Engineer: The target is the DNA/RNA-binding protein Alba from TACK group archaea, or one domain of it: MEESALIIVSTKKPVMNYVTACVTAFNSGHRKLLLRARGRSISSAVDVVNLLKSGFLSGLKVERVGVGSEDVDGGNDPVSFIEIEISRP

The starting nanobody is: QVQLVESGGGLVQAGDSLRLSCAASGRRLGLATMGWFRQALGKEREFVAVIFGPLEATYYTDSVKGRFTISRDNAKNTVYLQMNSLKPEDTAVYYCARSTNSIGHEPPQSSAYKYWGQGTQVTVSS

In silico complex, binder last:
């Protein structure tokens, strides 16, 4: 059973930190990564994938994309999120 | 208000299988992060398994990988833990938990979960 390494993308760190984390995870032997992000961080997760494709891993494949929303504890509005599963060729 | 009720525990022998269920009420499971934790007598509660998101990603603590499977059925508003090849060291009270936040790179800490069930006892005799 192959398990994707999980990368939580947020706005707390620059996009390039997450790009580096993905490259490091692939270089350590992971074949698939799952990027997860919510709210404003969703665009950052897409940026990470695009930067990987254009600058680091030209053969990168987007395997699956999942979208959704869920209530935040105590909140009035649901929060949107994305999951992006990526792999090396 | 979310309520979680675990069931399916019991006394079994080493090598046996058991399936735990966690029925949710009050609020539907949806795509929430759901986890199983366990607490053996005299020990701290430890992470066992988690399932989350629309892609139903799953992660397990090392000692149960290949033996335990977490799954969910949103139509029944229920999360399952299939436990195969049970060992005496799996003896514990098993808790179902629901998180309202994202998880990090490691299995989630118990502090990340807001809603907990009352637990179900699993006892594996040698």
């Amino acid at each position: 059973m192959e398990e994707s390494a999980l990368i939580i993308v947020s706005t707390k760190k620059p996009v390039m930190n997450y790009v580096t984390a993905c490259v490091t995870a692939f270089n350590s032997g992971h074949r698939k990564l799952l990027l997860r992000a919510r709210g404003r961080s969703i665009s950052s997760a897409v940026d990470v994938v695009n930067l990987l494709k254009s600058g680091f891993l030209s053969g990168l494949k987007v395997e699956r994309v999942g979208v959704g929303s869920e209530d935040v504890d105590g909140g009035n509005d649901p929060v949107s999120f994305i999951e992006i599963e990526i792999s090396r060729p | 208000q979310v309520q979680l009720v675990e069931s399916g525990g019991g006394l079994v022998q080493a090598g046996d299988s058991l399936r735990l269920s966690c029925a949710a009420s009050g609020r539907r499971l949806g795509l929430a992060t759901m986890g199983w934790f366990r607490q053996a007598l005299g020990k701290e509660r430890e992470f066992v398994a988690v399932i989350f998101g629309p892609l139903e990603a799953t992660y397990y603590t090392d000692s149960v990988k290949g033996r335990f499977t977490i799954s969910r059925d949103n139509a029944k508003n229920t999360v399952y833990l299939q436990m195969n090849s049970l060992k005496p060291e799996d003896t514990a009270v098993y808790y179902c938990a629901r998180s309202t936040n994202s998880i990090g790179h490691e299995p989630p800490q118990s502090s990340a979960y807001k809603y907990w069930g009352q637990g179900t006892q699993v006892t594996v005799s040698s």

How does it sit?

Analyst: Every structure and outcome here is computed, with no laboratory measurement. Numbering is sequential along each chain. In CDR2, Phe52, Pro54 and Leu55 lie across the target's strands, and Tyr59 meets target Glu3 and Ser4. CDR1's Leu31 rests on target Phe81, while binder Lys65 and Lys114 form salt bridges with target Glu3 and Asp73.

Engineer: In CDR3, Gly104 only grazes target Leu6 and Ile8. How should G104W rank against the start?

Analyst: Above it in predicted binding, so it becomes the reference. Tryptophan covers target Ile8, Arg36, Ala37 and Arg38, its broad ring probably burying surface that glycine leaves open.

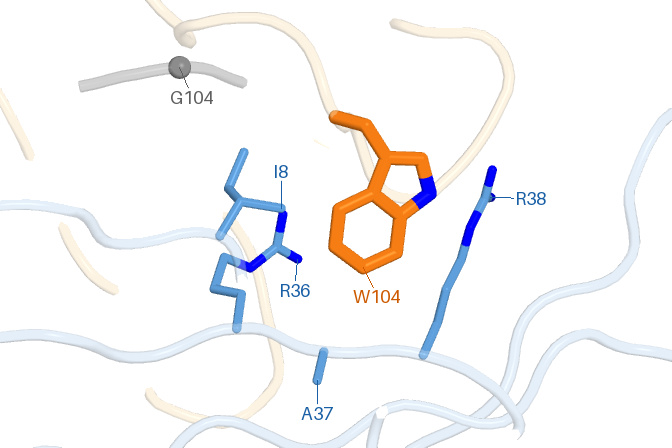
G104W by target Ile8 and Arg36 to Arg38, with the old side chain overlaid in gray, the new orange and the target blue. These views use one predicted model apiece and draw its polar contacts as dashes; the text counts only contacts that most of the models share.

Engineer: Binder Pro54 touches target Gly66, Val67, Phe81 and Glu83. Does P54I sacrifice binding strength?

Analyst: Yes, predicted strength drops, so proline stays. Isoleucine makes a backbone hydrogen bond to Glu83, but binder Leu55 leaves Gly66 and binder Trp104 leaves target Ala37, perhaps outweighing that bond.

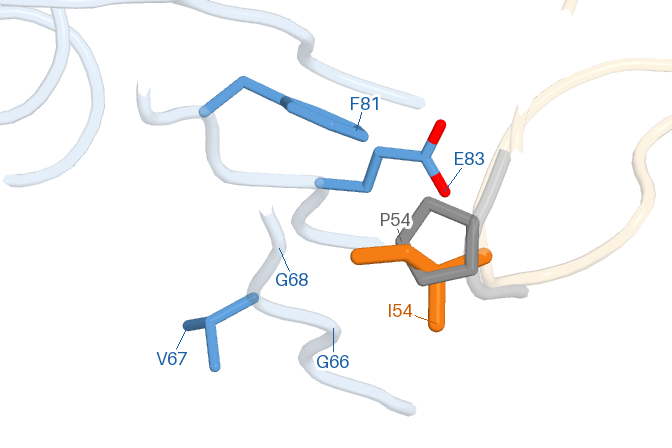
P54I by target Gly66, Val67, Phe81 and Glu83.

Engineer: Binder Thr100 brushes target Glu70 and Asp71; binder Pro108 has no lasting partner. Do T100H and P108R undermine the reference?

Analyst: No, they are predicted to build on it, and both carry forward. Neither holds a steady contact, but binder Ser102 gains a backbone hydrogen bond to target Arg38. Either change might act by reshaping the loop.

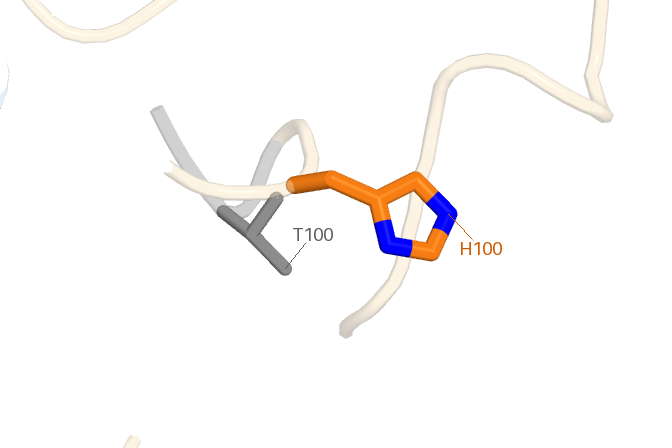
T100H, with no target residue close enough to draw.

Engineer: Binder Pro54 now meets target Gly66, Phe81 and Glu83, while binder Ser99 lacks a steady contact. Where does P54I with S99L rank?

Analyst: Below the reference in the predictions. Isoleucine adds target Val67 and leucine skims target Arg36, but binder Trp104 loses its packing and hydrogen bond with target Glu70, a possible cause.

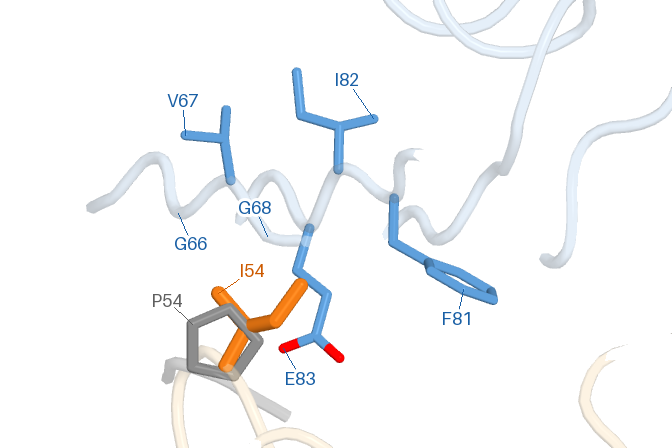
P54I by target Gly66 to Gly68 and Phe81 to Glu83.

Engineer: Binder Tyr59 contacts target Glu3 and Ser4, and binder Ser102 bonds to target Arg38. Binder His105 and Tyr115 graze target Ile8 and Asp73. Do Y59R, S102T, H105I and Y115G sacrifice strength?

Analyst: Yes, the predicted loss is large. Arginine forms a salt bridge with Glu3, but threonine loses the Arg38 bond, isoleucine only skims Ile8 and glycine holds nothing. The lost bond may matter, though no change is isolated.

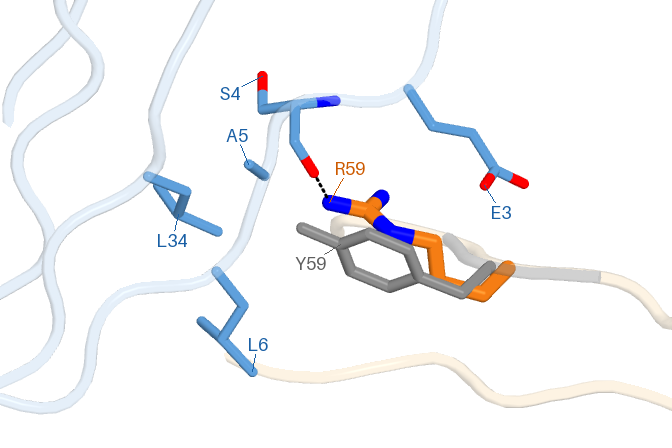
Y59R by target Glu3, Ser4 and Leu6.

Engineer: Binder Leu31, Pro54 and Trp104 share target Phe81, and binder Phe52 covers target Leu6, Leu34 and Arg36. Do L31F, F52E, P54I and W104Y undermine that?

Analyst: Yes, severely, and no reliable pose is predicted. A carboxylate against two leucines is plausibly costly, but the blame cannot be divided.

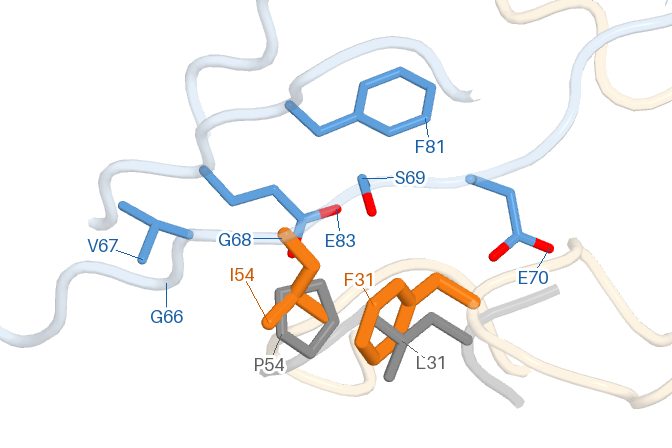
P54I and L31F by target Gly66 to Glu70 and Phe81.

Engineer: How does L55F, Y59W, N101G and W104Y rank as one variant? The old residues hydrogen-bond to the target: leucine to Arg64 and Glu83, tyrosine to Ser4, asparagine to Asp73, tryptophan to Glu70.

Analyst: Far below the reference in modelled binding. Its placement is uncertain, so contacts cannot explain the loss.

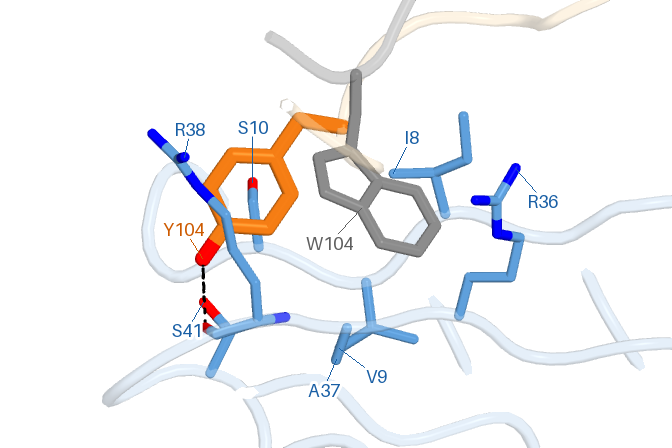
W104Y by target Ile8, Arg36 and Arg38.

Engineer: Binder Phe52, Pro54 and Leu55 cover the strands, and binder Ser102 holds target Arg38. Do F52I, P54I, L55N and S102A cost strength?

Analyst: Yes, a great deal by prediction, leaving no dependable pose. Removing a ring and making position 55 polar may weaken CDR2's hydrophobic patch.

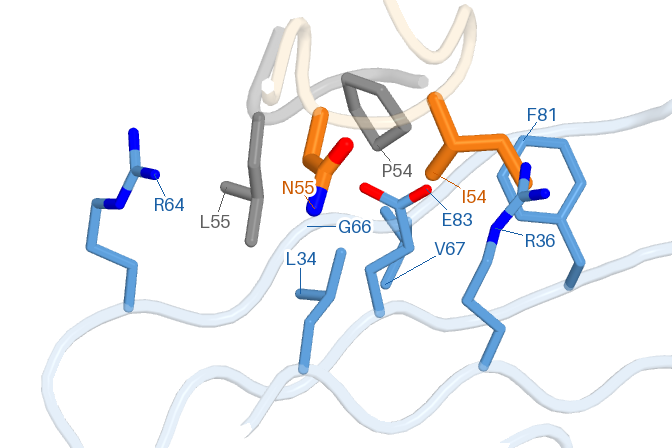
L55N and P54I overlaid on the earlier pose, by target Arg64, Gly66 and Glu83.

Engineer: Binder Trp104 lies against target Arg36, Glu70 and Phe81, sharing the last with binder Pro54. Do P54I and W104Y undermine the reference?

Analyst: Yes, the predicted damage is large. Isoleucine bonds to target Glu83, tyrosine rests only on target Arg38, and binder Ser102 loses its bond there. The smaller ring probably cannot span tryptophan's site, though P54I may contribute.

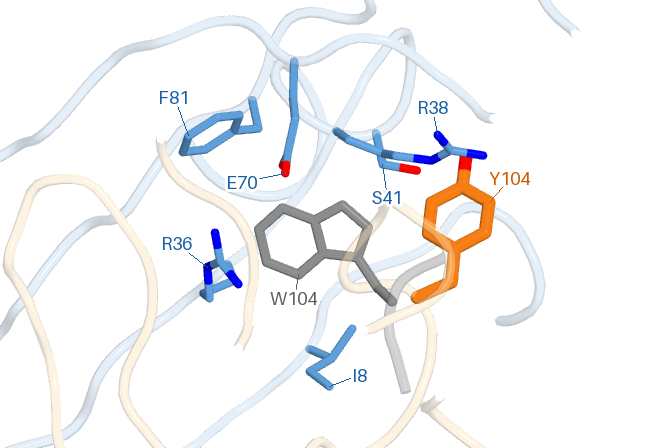
W104Y by target Arg36, Arg38, Glu70 and Phe81.

Engineer: Binder Leu31 and Pro54 touch target Phe81; binder Ile103 and His105 brush target Arg38 and Ile8. Where do L31H, P54I, I103D and H105K rank together?

Analyst: Above the reference in predicted binding, and all four carry forward. Histidine keeps Phe81, isoleucine bonds to target Glu83, and lysine grazes Ile8. Aspartate lightly meets target Lys12 and Arg38, whose positive charges may suit it. Binder Asn101 gains a backbone bond to Arg38 and packing with target Val72. No single change can take the credit.

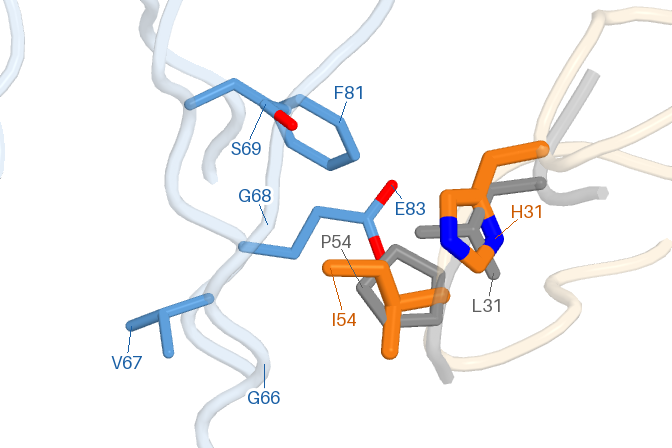
P54I and L31H by target Gly66, Val67, Phe81 and Glu83.

Engineer: Binder Arg108 has no stable target partner. Does R108Y sacrifice strength?

Analyst: Yes, predicted binding weakens. Tyrosine skims target Leu6, while binder His31 leaves target Phe81 and binder Ile54 loses its bond to target Glu83. New contacts form elsewhere, suggesting an unfavorable shift in the pose.

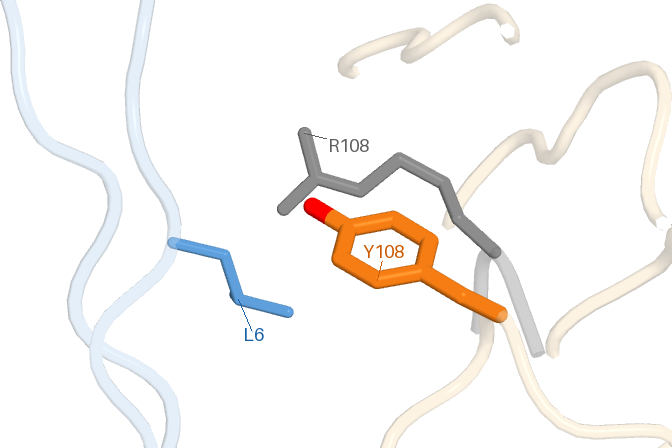
R108Y by target Leu6.

Engineer: Binder Leu55 nestles against target Arg64, Gly66 and Glu83; binder Thr58 grazes target Glu3. Do L55R and T58A undermine that fit?

Analyst: Yes, greatly, in the predictions. Alanine still grazes Glu3, but arginine loses leucine's backbone bonds and brings positive charge beside Arg64. Repulsion is a likely contributor.

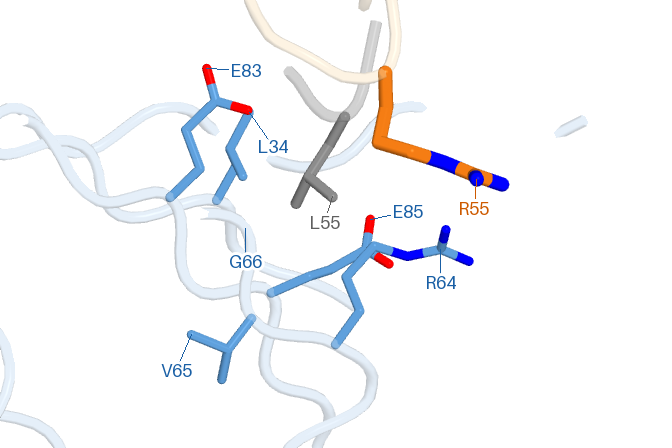
L55R by target Arg64, Gly66 and Glu83.

Engineer: Binder His31 rests on target Phe81, with Leu55 in that same niche. How does H31F with L55V rank?

Analyst: Far below the reference in expected binding, without a trustworthy pose. Valine, shorter and branched nearer the backbone, may fit poorly, though H31F could share the blame.

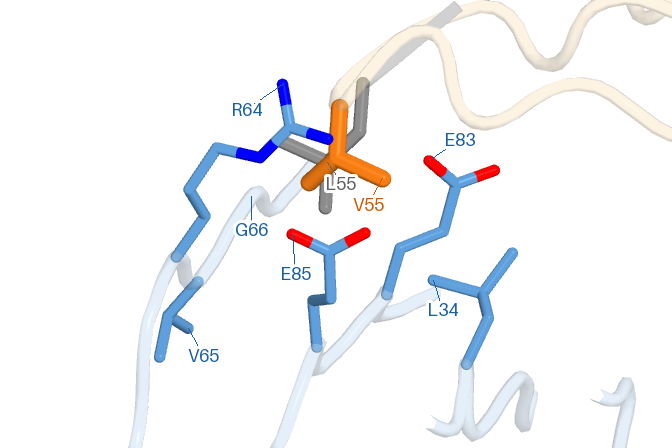
L55V by target Arg64, Gly66 and Glu83.

Engineer: Does L55S alone, replacing the leucine against target Arg64, Gly66 and Glu83, sacrifice strength?

Analyst: Yes, predicted strength falls sharply and the pose becomes uncertain. Serine has the same backbone groups, so leucine's nonpolar bulk probably holds this segment in place.

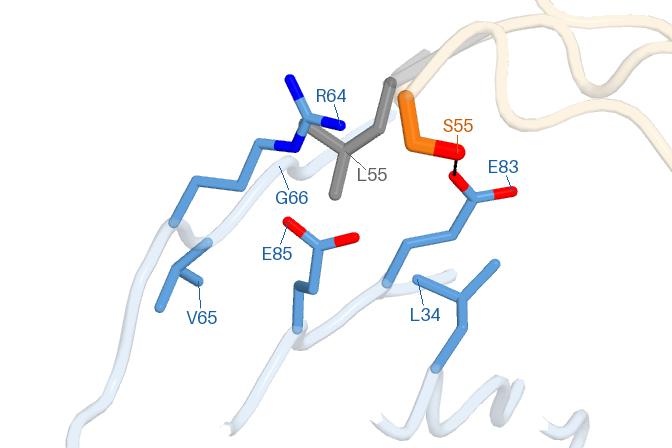
L55S by target Arg64, Gly66 and Glu83.

Engineer: Binder Gly53 brushes target Arg36 and Glu83; binder Asn101 bonds to target Arg38, Asp71 and Asp73. Do G53W and N101H undermine the reference?

Analyst: Yes, heavily, as modelled. Tryptophan reaches target Gly68, Ser69 and Phe81, while binder His31 loses Phe81, suggesting crowding. Histidine lies against target Glu70 and Val72 but keeps only the Arg38 bond.

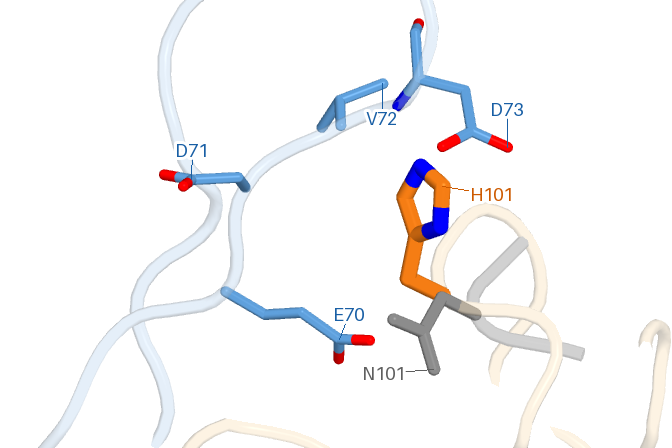
N101H by target Glu70 to Asp73.

Engineer: Binder Tyr59 covers target Glu3, Ser4 and Leu6, and binder Ser102 bonds to target Arg38. Where does Y59N with S102R rank?

Analyst: Far below the reference, by prediction. Both positions keep their hydrogen bonds, but the ring's packing disappears. Arginine takes over target Val72 from binder Asn101, which also loses target Asp73. Either disruption could matter.

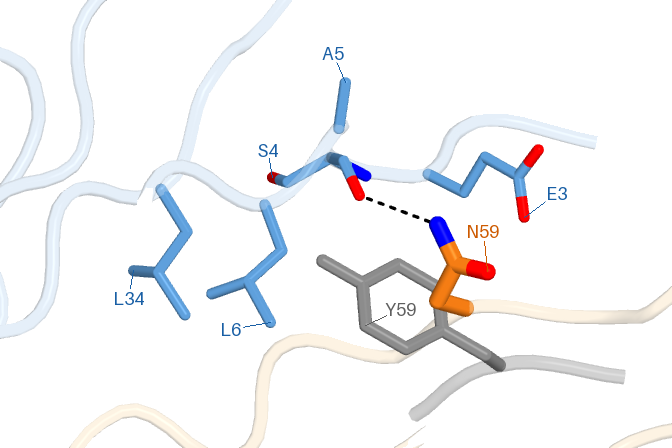
Y59N by target Glu3, Ser4 and Leu6.

Engineer: Binder His100 grazes target Asp73, while binder Asn101, Ser102 and Trp104 gather around target Arg38. Do H100S, N101S, S102A and W104Y sacrifice strength?

Analyst: Yes, predicted binding is weaker. Binder Ser100 still grazes Asp73, alanine keeps the Arg38 backbone bond, and tyrosine retains most packing. However, tyrosine loses target Glu70 and binder Ser101 lacks the bonds to Arg38 and Asp73, plausibly explaining the decline.

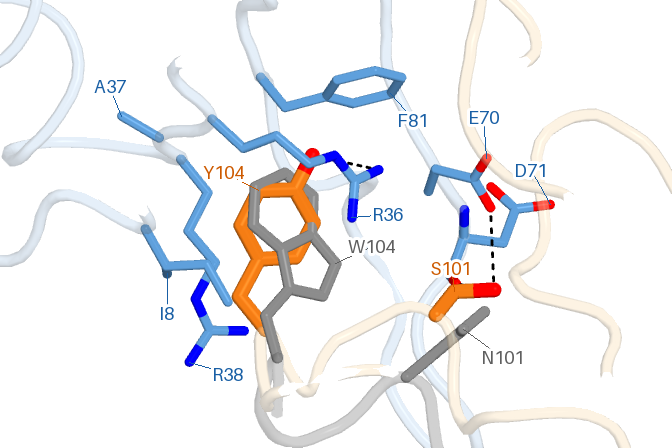
W104Y and N101S by target Arg38, Glu70 and Asp71.

Engineer: Which design is best overall?

Analyst: The one carrying L31H, P54I, T100H, I103D, G104W, H105K and P108R: QVQLVESGGGLVQAGDSLRLSCAASGRRLGHATMGWFRQALGKEREFVAVIFGILEATYYTDSVKGRFTISRDNAKNTVYLQMNSLKPEDTAVYYCARSHNSDWKEPRQSSAYKYWGQGTQVTVSS

Its predicted binding is far better than the start's, with moderate confidence in the interface.

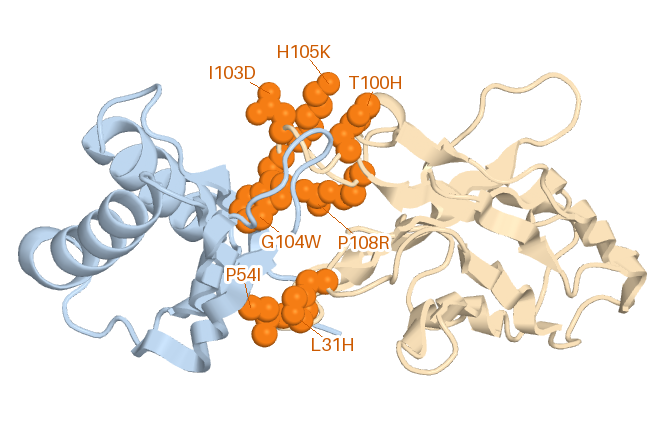
The final complex, target pale blue and binder pale orange, with changed side chains as orange spheres.

Engineer: What does this target want from a binder?

Analyst: The predictions favor nonpolar cover across its strands: binder Phe52 on target Leu6 and Leu34, binder Leu55 beside target Arg64 and Gly66, and binder Trp104 spanning target Ile8 to Phe81. At the edges, they favor binder Tyr59's ring near the target's N-terminus and small polar residues, binder Asn101 and Ser102, making backbone bonds to target Arg38.

They disfavor replacing binder Leu55, most clearly with serine, and putting tyrosine at 108. Tyrosine at 104 and bulk at 53 also fare poorly, though only seen in combinations. Isoleucine at 54 depends on context, losing alone yet belonging to the best predicted design.